# Nanobody swaps against HisIE

The target was the histidine biosynthesis bifunctional protein HisIE from Actinomycetes, possibly a single domain of it.

Target sequence: MAAIIQQHDTGEVLMLGWMDDEALRRTLTSGRVTFWSRSRQTYWRKGDTSGHQQLVRSAARDCDGDALLIQVHQVGAACHTGTRTCFDGRALPVVEGPAPADA

Starting nanobody, numbered sequentially along the chain: QVQLVESGGGLVQPGGSLRLSCAASGSISSFILMGWYRQAPGEQRESVASMLDTGSTFYADSVKGRFTISRDNAKNTVALQMNSLKPEDTAVYYCHAIEVVRRRLHHYWGQGTQVTVSS

Predicted structure:
């Protein structure tokens, strides 16, 4: 299932990863975020290579139980590209939705 | 406040069986994870078996096929059936649980129950 990784104090969304039940168990029991790689068929603990660990503060399932929210303290950059989040520098152009016009 | 209390430990001969039970003071349906750890003298505490709130079970390789974890939500207990016991299973066994309260993880541990496998 998809796992949303969020900085616990700022609310910053850091990245999206994938967890099966074993990855979730490892994450909950170790206090370090562990993902499942579908392509490599293996588990990987965030920060083992880079040192940019994701230290667990909280976990929740979404209302349908098919996604996870994991709040963390992020050490350094969350993205393999070196940016704080995996969304940095990748903005899409938008037309803003109308504000409530008559507030 | 959650409290976990283990029972069912004891002395058993190799090849024997024991059933450990862990009673929780809170509802076990509120635990995202429950399980069992063990610690032998001079060794680190190790995971033995655990169960997610979804019913998914996990076992250490050394106990697969011999140990079975189960939950009884009506009795608010988690149990560990230990069959084909070996001397290397000798340890203090601890009940462990993780609860999410107000989006924070809370870990709870029992006091432990001694399991001794000796002829």
């Amino acid at each position: 299932m998809a796992a949303i990784i969020q900085q616990h104090d700022t609310g910053e969304v850091l990245m999206l990863g994938w967890m099966d039940d074993e990855a979730l168990r490892r994450t909950l029991t170790s206090g370090r975020v562990t993902f499942w790689s579908r392509s490599r068929q293996t588990y990987w603990r965030k920060g083992d290579t880079s040192g940019h660990q994701q230290l667990v503060r909280s976990a929740a399932r979404d209302c349908d139980g098919d996604a996870l929210l994991i709040q963390v303290h992020q050490v350094g950059a969350a993205c393999h590209t070196g940016t704080r989040t995996c969304f940095d520098g990748r903005a899409l152009p938008v037309v803003e939705g109308p504000a409530p016009a008559d507030a | 406040q959650v409290q976990l209390v283990e029972s069912g430990g004891g002395l058993v001969q190799p090849g024997g069986s024991l059933r450990l039970s862990c009673a929780a003071s809170g509802s076990i349906s509120s635990f995202i994870l429950m399980g069992w750890y063990r610690q032998a003298p001079g060794e680190q505490r190790e995971s033995v078996a655990s169960m997610l709130d979804t019913g998914s079970t996990f076992y250490a390789d050394s106990v697969k096929g011999r140990f079975t974890i189960s939950r009884d939500n009506a009795k608010n207990t988690v149990a560990l059936q230990m069959n084909s016991l070996k001397p290397e299973d000798t340890a203090v066994y601890y009940c462990h649980a993780i609860e999410v309260v107000r989006r924070r993880l809370h870990h709870y541990w029992g006091q432990g129950t001694q399991v001794t496998v000796s002829s």

All structures were computed, and the effect of each swap was inferred from the modelled interface rather than measured.

## Step 1: I32K

The binder's I32, in CDR1, rested against target L28. With lysine there, predicted affinity was far lower. No reliable binding pose emerged, probably because a charged side chain was a poor partner for the nonpolar leucine.

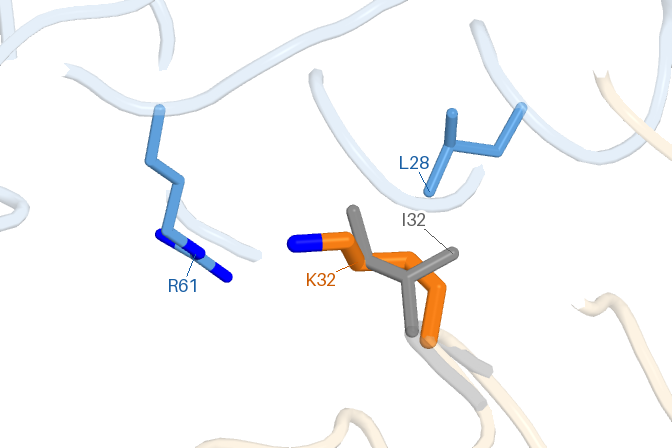
Binder swap I32K near target L28 and R61, with the old side chain in gray, the new one in orange and target residues in blue. Throughout, dashed lines are the polar contacts of just the one model drawn; only those that persist from model to model count as bonds in the text.

## Step 2: S56G

S56 in CDR2 lay against target D21 and formed a hydrogen bond with it. Glycine lowered predicted affinity, and the binder's placement became uncertain. Losing the side chain may have cost the D21 contact or made the loop too flexible.

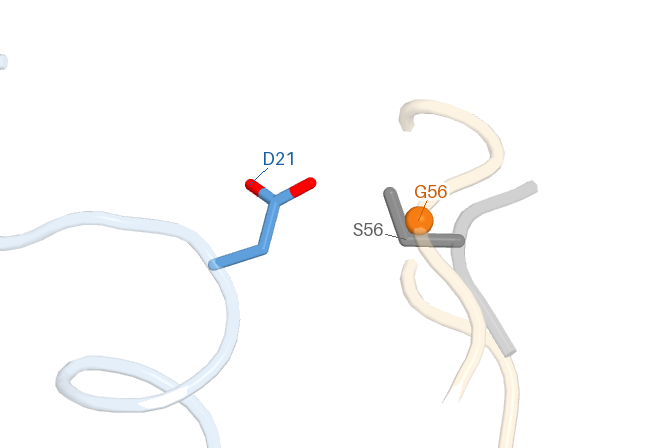
Binder swap S56G beside target D21.

## Step 3: S50N/I98F

S50 in CDR2 only grazed target R25, while I98 in CDR3 sat on target L28 and T29. Predicted affinity fell sharply for the pair, which had no dependable pose. Both replacements were larger and might have crowded the target helix, but their effects were not separated.

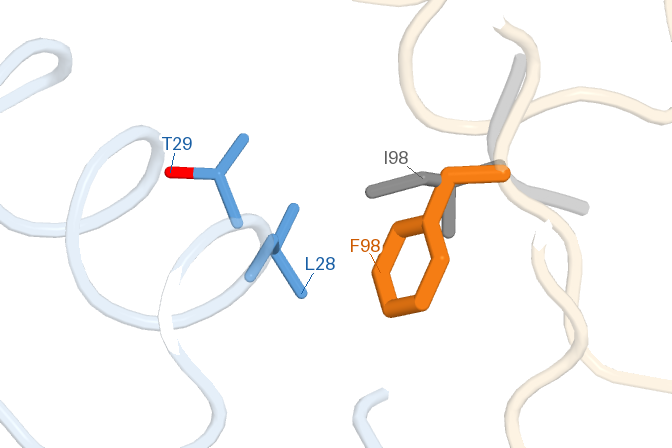
Binder swap I98F near target L28 and T29.

## Step 4: L105G

L105 in CDR3 leaned on target L28 and S58. The glycine variant had much lower predicted affinity and could not be placed with confidence. Removing the leucine likely stripped away part of the hydrophobic cover around L28.

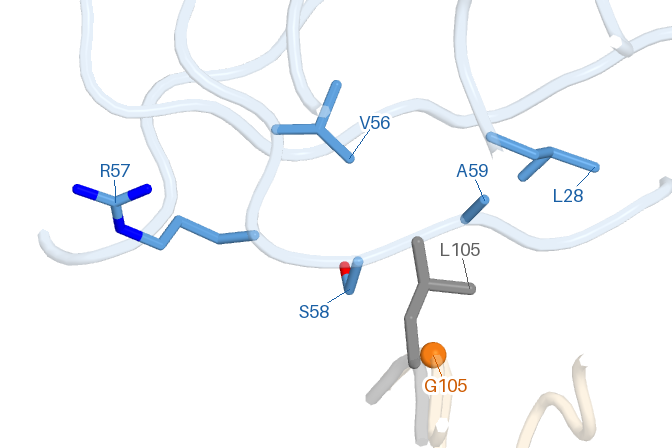
Binder swap L105G with target L28 and V56 through A59.

## Step 5: D53N/L105Y

D53 in CDR2 formed a salt bridge with target R61, and the binder's L105 touched target L28 and S58. Together these swaps left predicted affinity far below the parent's. No clear pose remained. Asparagine lacked the charge for the bridge and tyrosine may have been too bulky, so either could have been responsible.

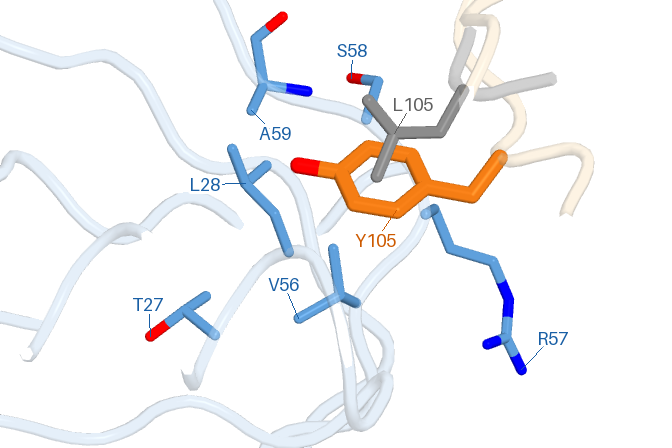
Binder swap L105Y with target T27, L28 and V56 through A59.

## Step 6: L33H

L33 in CDR1 lay along target R25. Histidine raised predicted affinity, and L33H was carried into the new parent. H33 made contact with target T29. Its polar ring plausibly suited the threonine and arginine on this side of the helix better than leucine had.

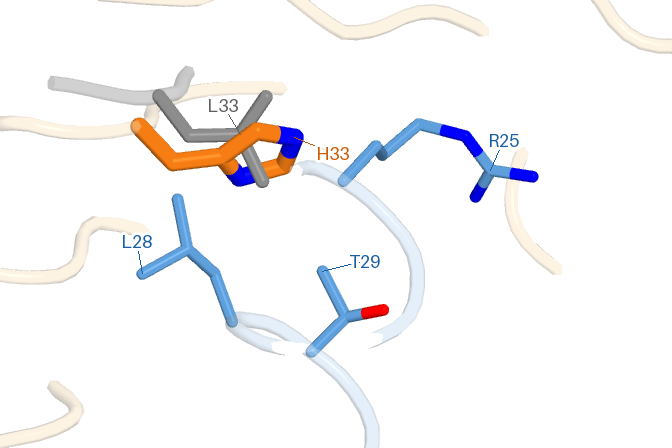
Binder swap L33H among target R25, L28 and T29.

## Step 7: D53W

The binder's D53 had paired with the positive charge of target R61. Predicted affinity dropped steeply with tryptophan, and no trustworthy complex was obtained. The large neutral ring could not make the salt bridge and may also have been hard to accommodate.

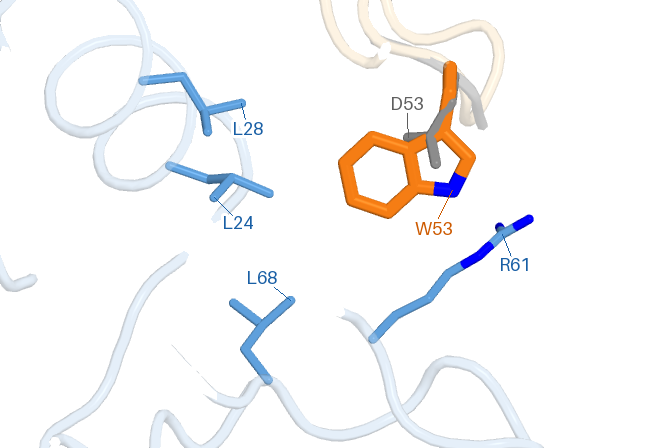
Binder swap D53W near target L24, L28, R61 and L68.

## Step 8: I98Q

The binder's I98 covered target L28 and T29. Glutamine gave a far lower predicted affinity and no settled pose. As the two side chains were of broadly similar size, the likely cost was putting a polar amide where a branched hydrocarbon had met L28.

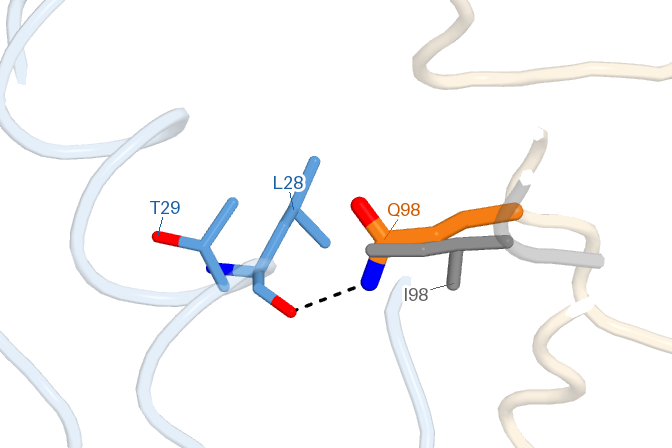
Binder swap I98Q beside target L28 and T29.

## Step 9: D53S

This swap put a small side chain in place of the binder's D53, the partner of target R61. Predicted affinity was again much lower, with the pose unresolved. Since both serine and tryptophan fared badly, the lost negative charge was a better common explanation than crowding.

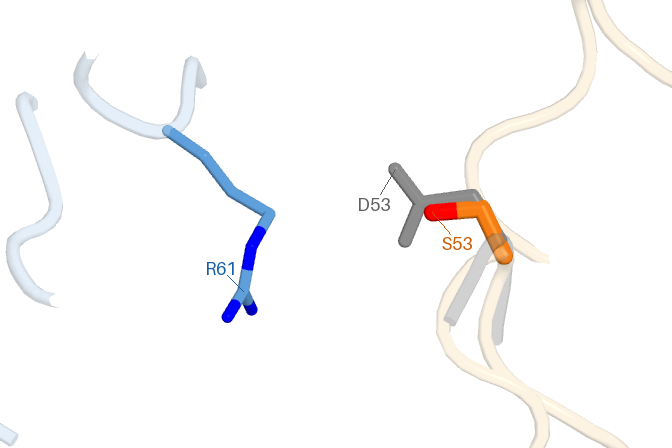
Binder swap D53S next to target R61.

## Step 10: I32L

The binder's I32, in contact with target L28, was exchanged for its isomer. Predicted affinity came out higher, so the parent now carried I32L/L33H. L32 kept the L28 contact and also reached target A59. Moving the branch point outward apparently let it span helix and strand while staying nonpolar.

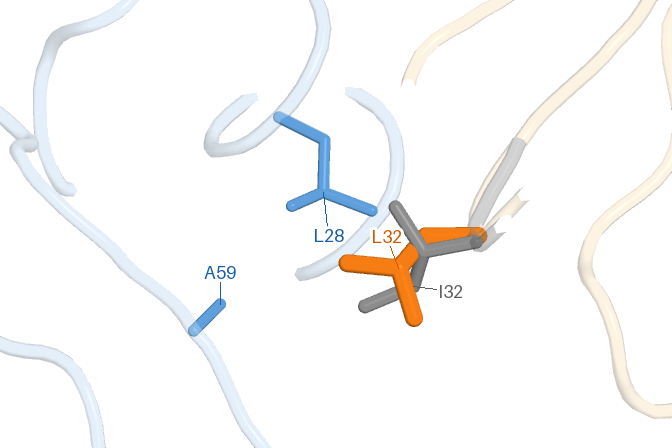
Binder swap I32L with target L28 and A59.

## Step 11: L52R/I98M

L52 in CDR2 sat against target D21 and L24, and the binder's I98 against target L28 and T29. The combination caused a large fall in predicted affinity and left no reliable pose. Arginine may have disturbed the nonpolar contact with L24, or flexible methionine may have fitted less snugly; neither was tested alone.

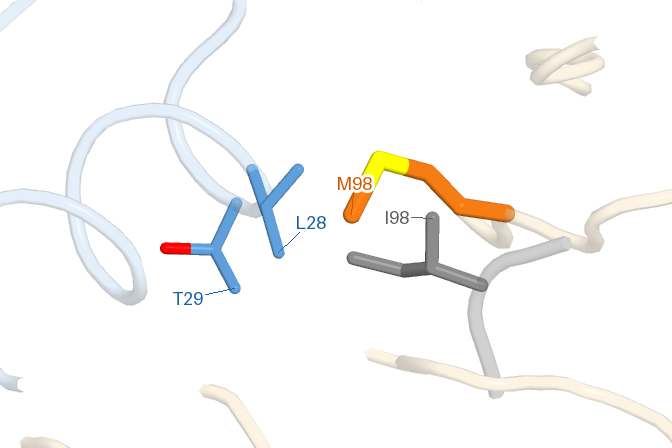
Binder swap I98M near target L28 and T29.

## Step 12: L105Q

In this parent, the binder's L105 touched target L28, V56 and S58, and its backbone was hydrogen-bonded to that of target R57. With glutamine, predicted affinity was far lower and the placement uncertain. Glutamine could in principle make the same backbone bond, which pointed to lost hydrophobic packing as the cause.

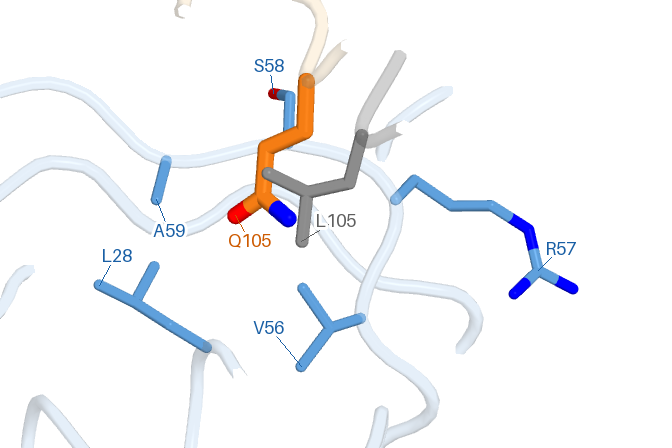
Binder swap L105Q with target L28 and V56 through A59.

## Step 13: V100F

V100 in CDR3 made only glancing contact with target S58 and A59. Phenylalanine cut predicted affinity sharply and gave no dependable pose. The original light contacts did little to explain this, though there may have been no room for a ring beside the strand.

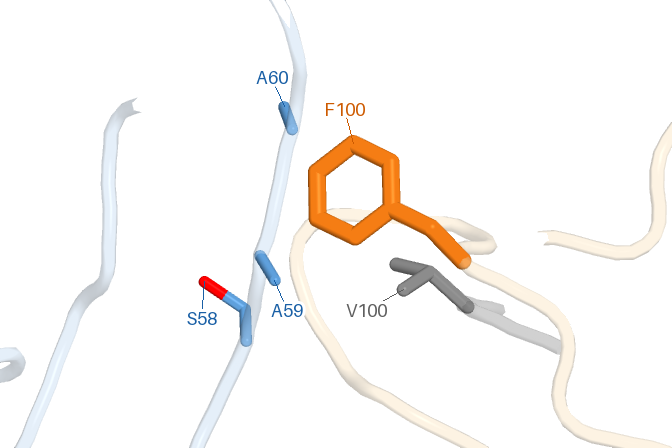
Binder swap V100F alongside target S58, A59 and A60.

## Step 14: L52K

The binder's L52, which met target D21 and L24, was now changed alone. Predicted affinity ended up far below the parent's, without a convincing pose. Any attraction between lysine and D21 seemingly failed to make up for the leucine's fit against L24.

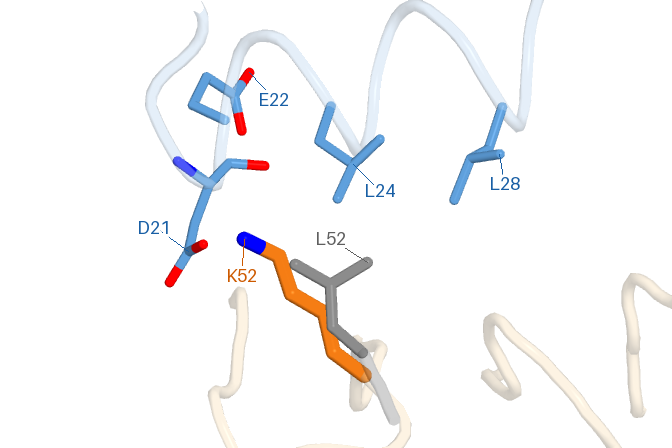
Binder swap L52K, laid onto the parent's pose, with target D21, E22, L24 and L28.

## Step 15: S56K/E99R

The binder's S56 was hydrogen-bonded to target D21, whereas E99 in CDR3 had no consistent target contact. The pair had higher predicted affinity, and both swaps joined I32L/L33H in the parent. K56 lay against D21 without the hydrogen bond, and R99 still had no regular partner. A positive charge near acidic D21 may have helped, but an indirect effect of R99 could not be excluded.

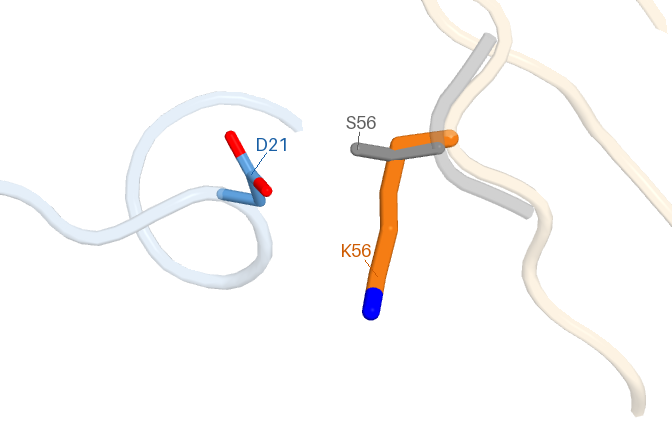
Binder swap S56K beside target D21.

## Step 16: R103N

R103 in CDR3 brushed target R57, S58 and Q71. Predicted affinity was essentially unchanged by asparagine, and the parent kept its arginine. N103 made the same faint contacts, suggesting that this side chain contributed little.

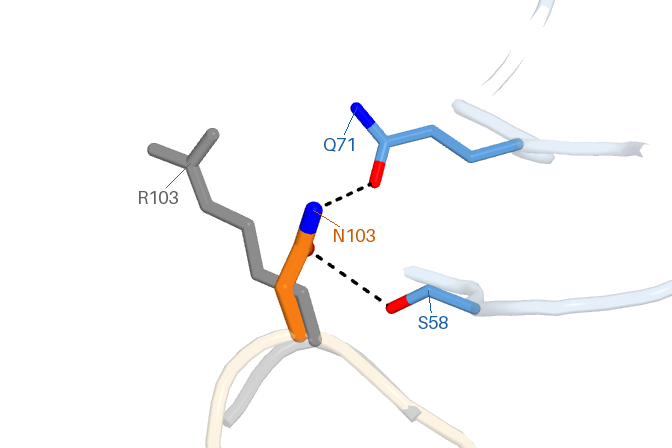
Binder swap R103N near target S58 and Q71.

## Step 17: F58G/L105Y

F58 in CDR2 lay across target D21, E22 and R25. The binder's L105 met target L28 and V56 and bonded to the backbone of target R57. Replacing both made predicted affinity much lower, and no pose could be trusted. Glycine removed a broad contact surface and tyrosine may have overfilled the leucine's site, but L105Y was never tried by itself.

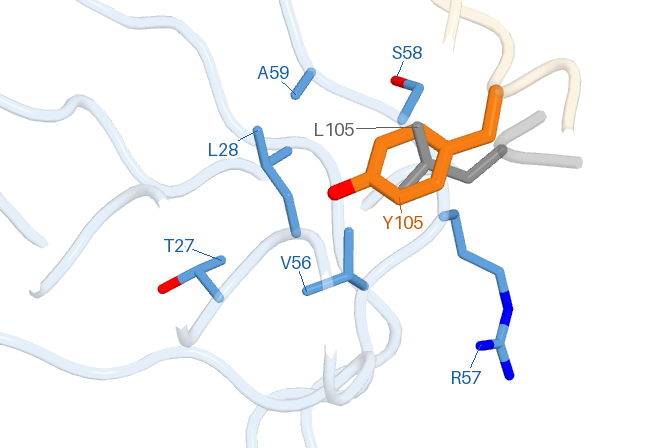
Binder swap L105Y shown with target T27, L28 and V56 through A59.

## Step 18: S50G/F58L

The binder's S50 skimmed target R25, and its F58 spanned target D21, E22 and R25. A large drop in predicted affinity followed, and the parent was retained. G50 had no lasting target contact, while L58 kept D21 and R25 but lost E22. Leucine probably covered the helix less fully than the ring had, although glycine could also have loosened CDR2.

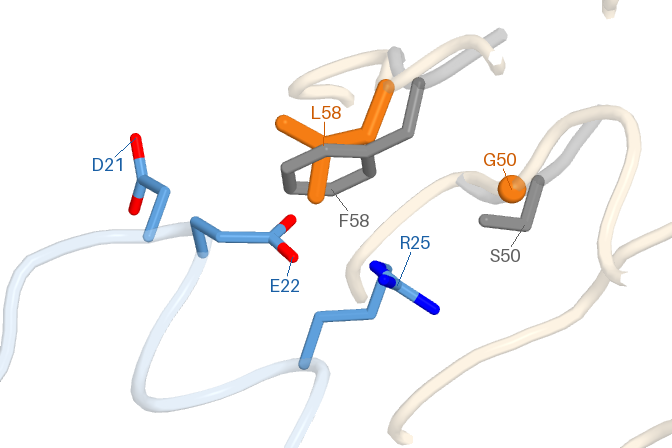
Binder swaps S50G/F58L with target D21, E22 and R25.

## Final design: I32L/L33H/S56K/E99R

The best design was the parent established in step 15. Its predicted affinity was far higher than the starting nanobody's, and its interface was modelled with confidence.

Final sequence: QVQLVESGGGLVQPGGSLRLSCAASGSISSFLHMGWYRQAPGEQRESVASMLDTGKTFYADSVKGRFTISRDNAKNTVALQMNSLKPEDTAVYYCHAIRVVRRRLHHYWGQGTQVTVSS

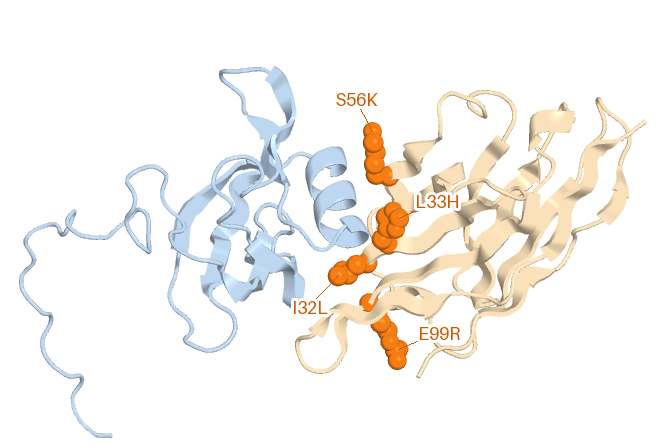
The final complex, with the target in pale blue, the binder in pale orange and side chains that differ from the start as orange spheres.

## What the target wanted from a binder

The predictions favored medium-sized aliphatic side chains around target L28, supplied by binder L32, I98 and L105. Leucine was preferred to isoleucine at position 32, where it also reached target A59, and L105 added a backbone hydrogen bond to target R57. Beside this nonpolar patch, histidine was favored over leucine at binder position 33. In the final model it touched target R25 and T29, and binder H107 also met T29.

In CDR2, the predictions favored an acidic D53 opposite target R61 and a nonpolar L52 against target L24. The broad ring of F58 over target D21, E22 and R25 also appeared useful, as did K56 beside D21, although both were judged only from paired swaps.

The changes to avoid were lysine at binder positions 32 or 52, glutamine at 98 or 105, glycine at 56 or 105, and loss of the charge at 53. Every variant that introduced a large aromatic residue, at 53, 98, 100 or 105, had far lower predicted affinity, though only those at 53 and 100 were isolated. Light contact did not guarantee freedom to change: binder position 103 tolerated asparagine, but position 100 did not tolerate phenylalanine.